Designing a minibinder against a PUA domain

A phenylalanine on a strand, with lysines nearby, marks the binding site on the PUA domain of tRNA-guanine(15) transglycosylase from Methanobrevibacter smithii. All structures and binding outcomes described here come from computation, and none has been measured.

Target sequence: KNRVVVNKDSEPFSLEGKSVFAKFVVECDEDIRAKDEVLIVNEEDKLLAYGKALLGACEINDFQTGQAIKTRKGMK

Starting binder, 74 residues long: MSEELRRPLEGVVAEEVEGIRNLVKKSKGNSYLRRRAIFQIRLLMESVEEDGLDPKKEEEFLRQLRELMEEALQ

Here is the predicted structure of the unmutated complex.
């Protein structure tokens, strides 16, 4: 639950703990709301990081500018 | 942060500054987009200060973001 899938461009940044920009999100669970804790995964469902959603799922899908997730820790 | 990631990250930040500039332009007459622009400007400024970028590029990004904040607050 509460998975955010990011593309390959985001993967090395996410592993290093950098926050996730909305343009890097491929898809996310529809139930995600701002302030929810989320798992950041790649397209193979590998855990890259975890953090807090800054946007709800609808907003992540609608906006291509700005940060979507404040990363707490990258899994490098 | 690895040195290999610094230059790509600087590129991403530059793209995000331009995206925010477009968001600020679109926010004229739209209070929701204005609040979002202000929110994202603050977040990117905070991120840039933490990223370990080249000091001169960091200063330039922050200067641009301060200008965008002033524009958004008009």

That phenylalanine is the target's F21. From the binder's first helix, V12 rests against target F13, F21 and F24, while E15 and E16 form salt bridges with target K23. The second helix runs past target F63, G66 and Q67 to K18. Each variant is made from the best design so far, called the reference, and is compared with it.

What does M1->Y do in the loop at the binder's start? It is predicted to be harmful, so the starting design remains the reference. Methionine and tyrosine both only graze target E16, and the contacts do not explain the difference.

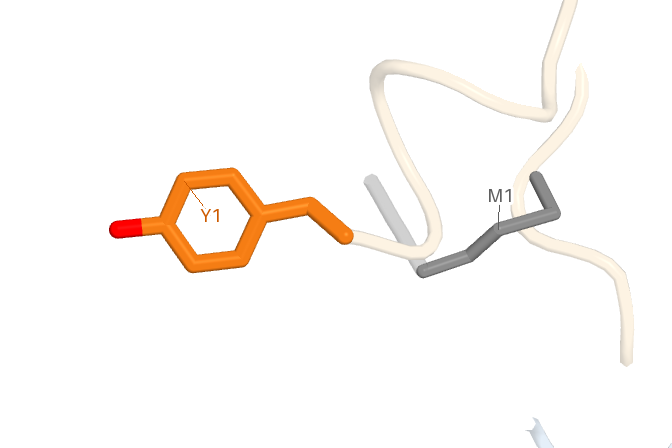
M1->Y, with the old binder laid onto the new pose; close-ups show the old side chain gray, the new one orange and target residues blue, though none is near enough to draw here. Only one of the repeated predictions is pictured each time, with dashes for its possible hydrogen bonds; the discussion ignores those that don't recur across predictions.

How do R6->K, L9->Y, V12->I and D51->W fare together? The variant scores far below the reference and is dropped. On the first helix, position 6 stays off the target, Y9 keeps target F13 and adds a hydrogen bond to target E16, and I12 meets the same phenylalanines as valine. On the second, W51 lies against target K18 and F21. Binder L5, however, loses target P12 and E16, suggesting that the added bulk shifts the first helix.

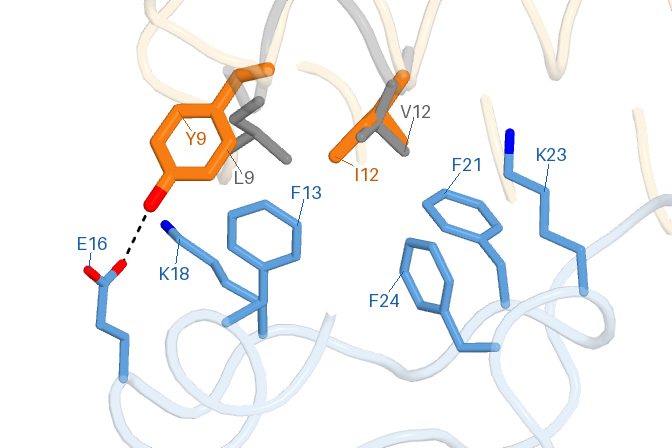
V12->I and L9->Y beside target F13, E16, F21 and F24.

What about D51->W alone? It is predicted to be helpful and gives the new reference. Aspartate's salt bridge with target K18 gives way to tryptophan lying against K18 and F21. Burying the lysine's hydrocarbon stem and an aromatic ring may be worth more than an exposed charge pair. Binder P8 also gains target F13, S47 replaces L43 in hydrogen bonding to target Q67, and L44 eases away from F21. The previous loss therefore seems to involve the first-helix edits.

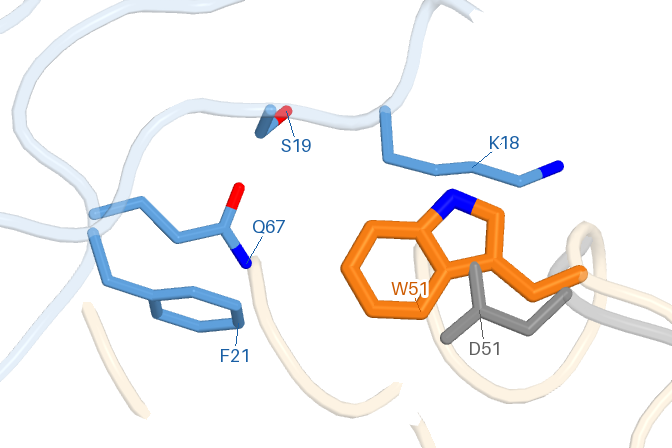
D51->W beside target K18, S19, F21 and Q67.

What follows from L5->N, P8->Y, Q40->S and W51->T? The calculation strongly disfavors them, and the reference stands. The binder can no longer be placed reliably, so its new contacts are unknown. Plausibly, polar asparagine and small threonine give up the nonpolar cover of L5 and W51, while serine is too short to copy Q40's hydrogen bond to the backbone of target Q67.

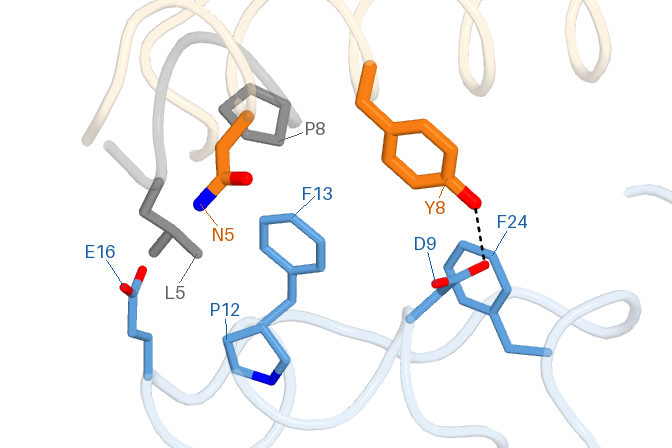
P8->Y and L5->N with target P12, F13, E16 and F24.

How does the binder take G19->L, Q40->Y and W51->Y? It underperforms badly in silico, so none is kept. L19 on the first helix reaches target T65, and Y40 on the second hydrogen bonds to the T65 backbone, where glutamine bonded to that of Q67. Y51 retains target K18 but misses F21, and binder E16 loses its salt bridge with target K23. These losses may outweigh the gains, though no edit is isolated.

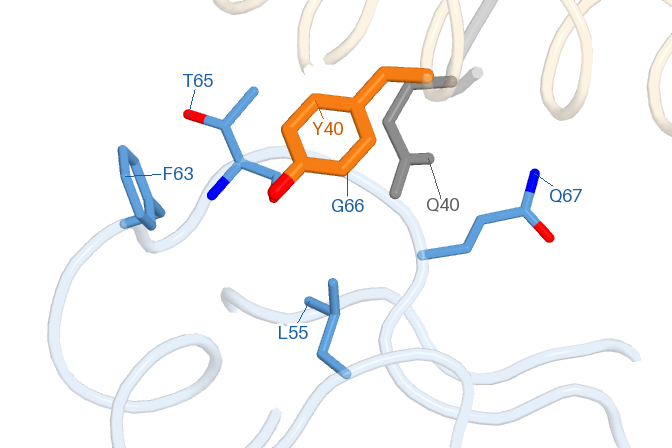
Q40->Y beside target F63, T65, G66 and Q67.

What happens with E16->K, L44->F and S47->T? The variant is far less likely to bind, by the model, and is discarded. No dependable complex emerges. In the reference, binder E16 touches target F21, pairs with K23 and hydrogen bonds to the G66 backbone. Lysine would bring like charges together, a plausible cause, although the second-helix edits near target Q67 may contribute.

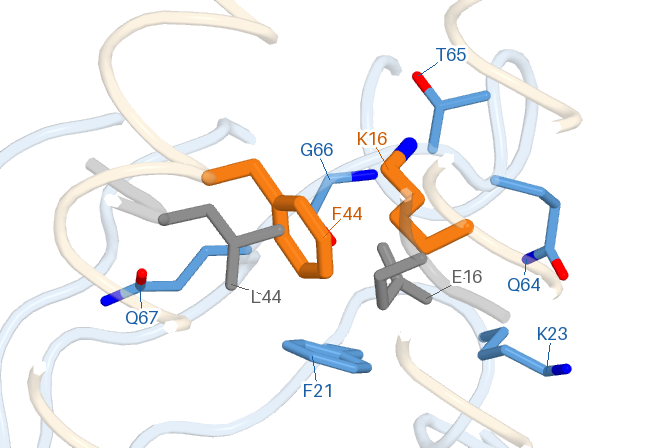
E16->K and L44->F with target F21, K23, G66 and Q67.

Where do S47->D, W51->D, K56->R and E59->A leave the binder? It scores below the reference, which is retained. D47 keeps the hydrogen bond to target Q67 and adds a salt bridge with K70, while the third-helix edits at 56 and 59 stay clear of the target. D51 pairs with target K18 again but gives up F21. Undoing the tryptophan edit is the likeliest cost, and it leaves the value of D47 unclear.

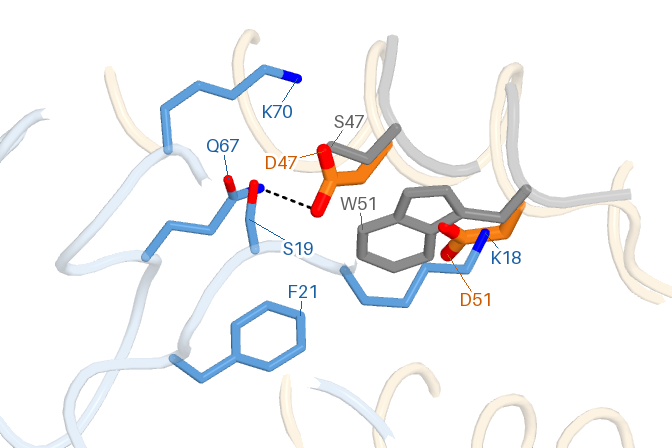
S47->D and W51->D beside target K18, F21, Q67 and K70.

What is the effect of L5->Y, early in the first helix? The calculation disfavors it, and leucine stays. Tyrosine still meets target P12 and E16 but loses F13. A long, flat ring may fit this patch of target helix less closely than a compact, branched side chain.

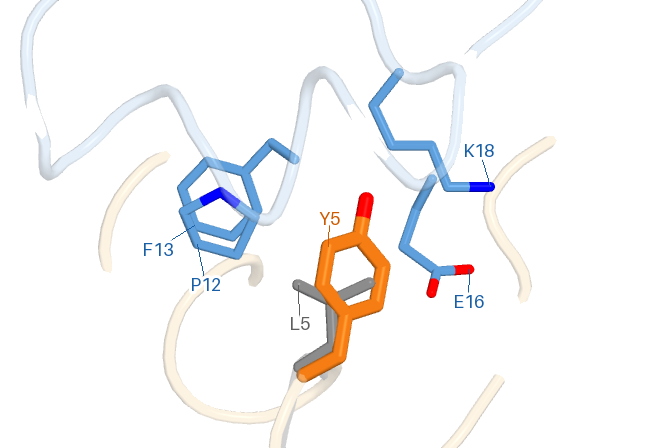
L5->Y beside target P12, F13, E16 and K18.

How do P8->E, K26->E, K56->R and L73->E compare? Together they outperform the reference in silico, and all are carried forward. E8 leans on target F13 as proline did, the other edited positions make no lasting contact, and binder L43 slips off target Q67. The contacts offer no clear explanation. Removing a proline may steady the first helix, and extra negative charge may suit a site bearing lysines, but neither idea is tested separately.

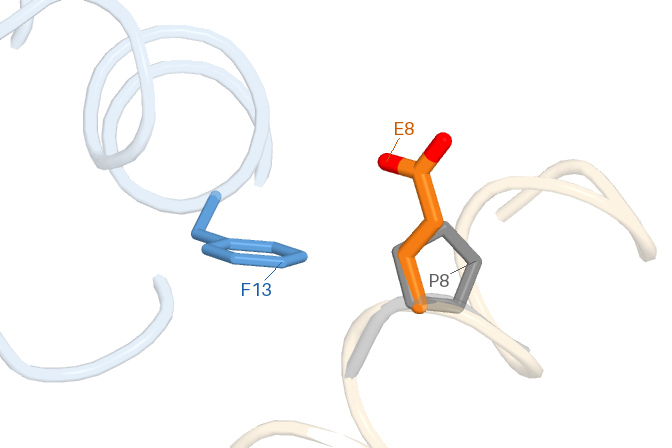
P8->E beside target F13.

What comes of E16->T, G19->S and W51->Y? The variant scores far below the reference and is set aside. Its position on the target is uncertain. Threonine lacks the charge and reach that let binder E16 pair with target K23, and tyrosine offers less surface than W51, which spans target K18, S19 and F21 in the reference. Either change could matter.

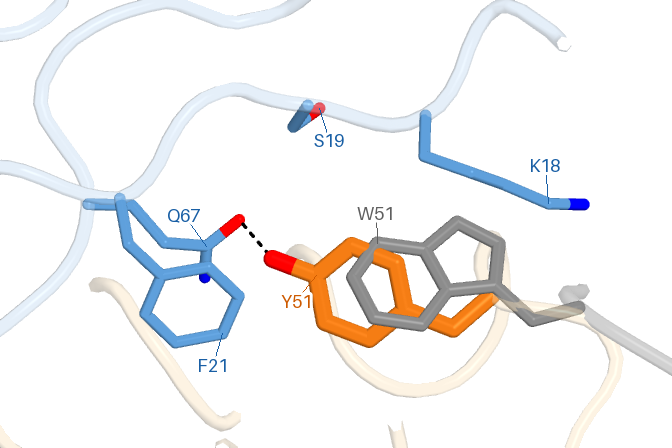
W51->Y with target K18, S19, F21 and Q67.

What if tyrosines enter through V12->Y, E16->Y and Q40->Y? The set is predicted to be very harmful and is not kept. The model finds no trustworthy arrangement for the complex. A large ring in place of V12 may crowd the target's phenylalanines, while the other edits remove side chains that bonded to target K23 and the G66 and Q67 backbone.

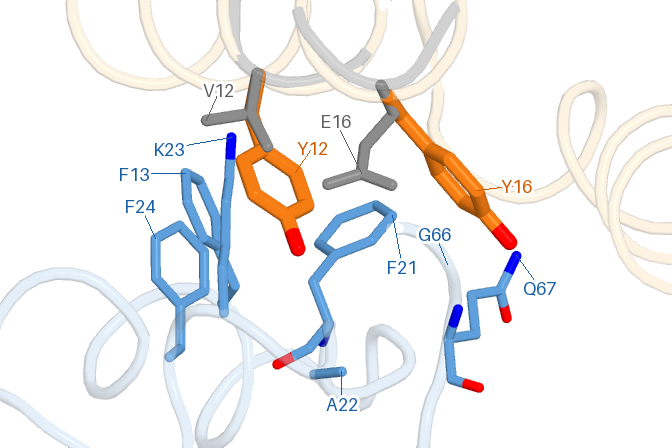
V12->Y and E16->Y, laid onto the earlier design's pose, with target F13, F21, K23 and F24.

What does G19->S do by itself? It is predicted to be harmless, scoring about level with the reference, which keeps its glycine. Serine turns a glancing contact with target T65 into a hydrogen bond. Binder L23 gains target F63 and T65, and R36 gains target E59, but Y32 loses F63. These shifts may cancel. The earlier loss involving G19->S thus probably came from E16->T, W51->Y or both.

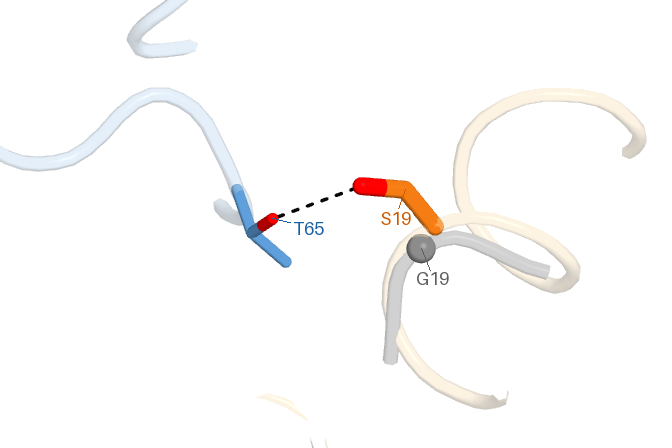
G19->S beside target T65.

How does a variant with E16->D, I20->F, Y32->T and L44->V perform? It is strongly disfavored by the calculation and goes no further. With no reliable complex, only the old contacts offer clues. Aspartate keeps binder E16's charge but may not reach both target K23 and G66. Threonine removes the ring that lay on target F63, while I20 and L44 had only brushed the target. The blame cannot be divided.

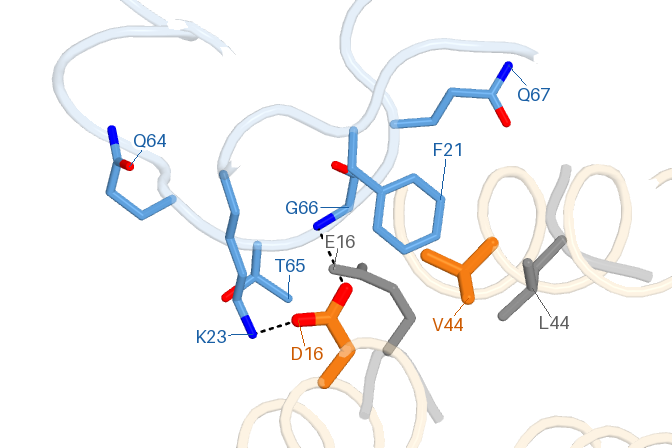
E16->D and L44->V with target F21, K23, G66 and Q67.

What about L5->M? It underperforms in silico, so leucine remains. In this reference L5 touches target P12 and F13, and methionine keeps both while adding target E16. The contacts do not account for the loss, though a flexible methionine may cost more to hold in place.

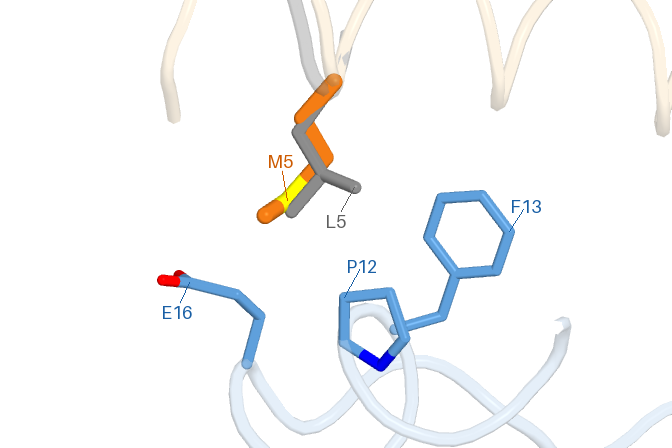
L5->M beside target P12, F13 and E16.

How does E16->K fare alone? The binder is far less likely to bind, by the model, and glutamate is retained. This edit is enough to leave the complex without a credible placement. The likely reason is that lysine repels target K23 where glutamate attracted it, and cannot accept a hydrogen bond from the G66 backbone.

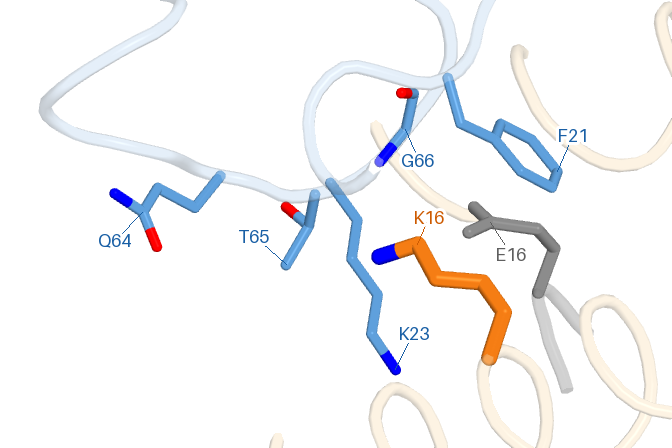
E16->K with target F21, K23 and G66.

What does L44->S do on the second helix? It scores below the reference and is dropped. Leucine lightly touches target F21 and Q67, whereas serine only skims Q67, although binder L43 regains its contact there. Leucine may help shield F21 from water or support the binder's own helix.

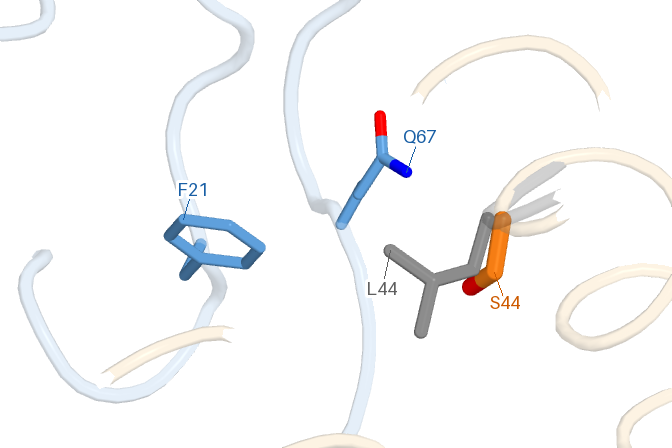
L44->S beside target F21 and Q67.

What results from Y32->R, R36->H and E49->M, all on the second helix? The calculation favors this variant, which becomes the reference. R32 trades tyrosine's hydrogen bond to target E59 for a salt bridge with D62 and still lies against F63. H36 keeps target F63 and adds L55, binder F39 gains target L54, and position 49 stays off the target. Charge pairing and wider nonpolar contact could both help, but no single edit can take the credit.

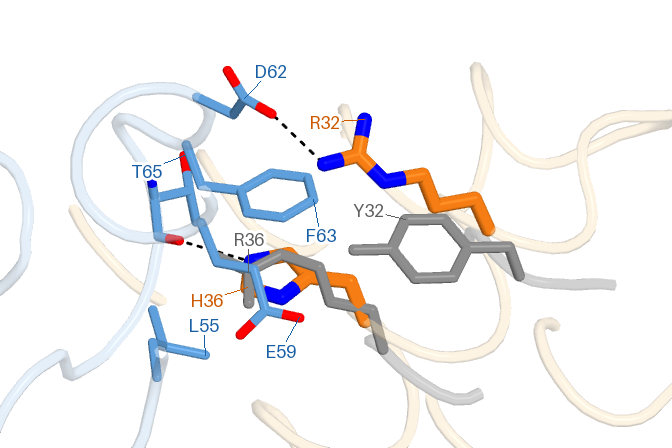
R36->H and Y32->R beside target L55, E59, D62 and F63.

This last variant is the best overall and is predicted to be far more likely to bind than the start. It carries P8->E, K26->E, Y32->R, R36->H, E49->M, D51->W, K56->R and L73->E.

Final binder: MSEELRRELEGVVAEEVEGIRNLVKESKGNSRLRRHAIFQIRLLMESVMEWGLDPRKEEEFLRQLRELMEEAEQ

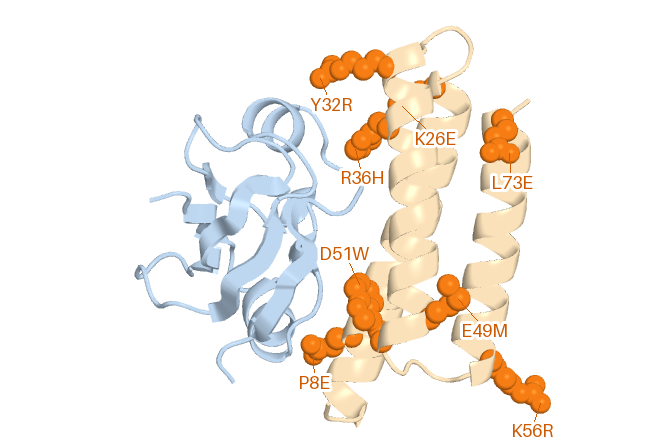
The whole final complex, with the target pale blue, the binder pale orange and side chains that differ from the start as orange spheres.

The predictions favor a binder that covers the target's phenylalanines and pairs with the charges around them. On the first helix, that means leucine at 5 against target P12 and F13, with aliphatic L9 and V12 retained along the aromatic patch. Above all, it means glutamate at 16, which links target F21, K23 and the G66 backbone.

On the second helix, they favor tryptophan at 51 over target K18 and F21, the only gain traced to a single edit, and leucine over serine at 44. The best model also keeps polar Q40 and S47 bonded to target Q67 and pairs E50 with target K70. Its R32 and H36, favored as part of a group, cover target L55, D62 and F63.

The predictions argue against lysine at binder position 16, and every variant lacking that glutamate scores far lower. They also disfavor tyrosine or methionine at 5 and, on the weaker evidence of combined edits, extra bulk at 9, 12 or 40. Added contacts alone do not reliably improve predicted binding, so each should be weighed against what it displaces.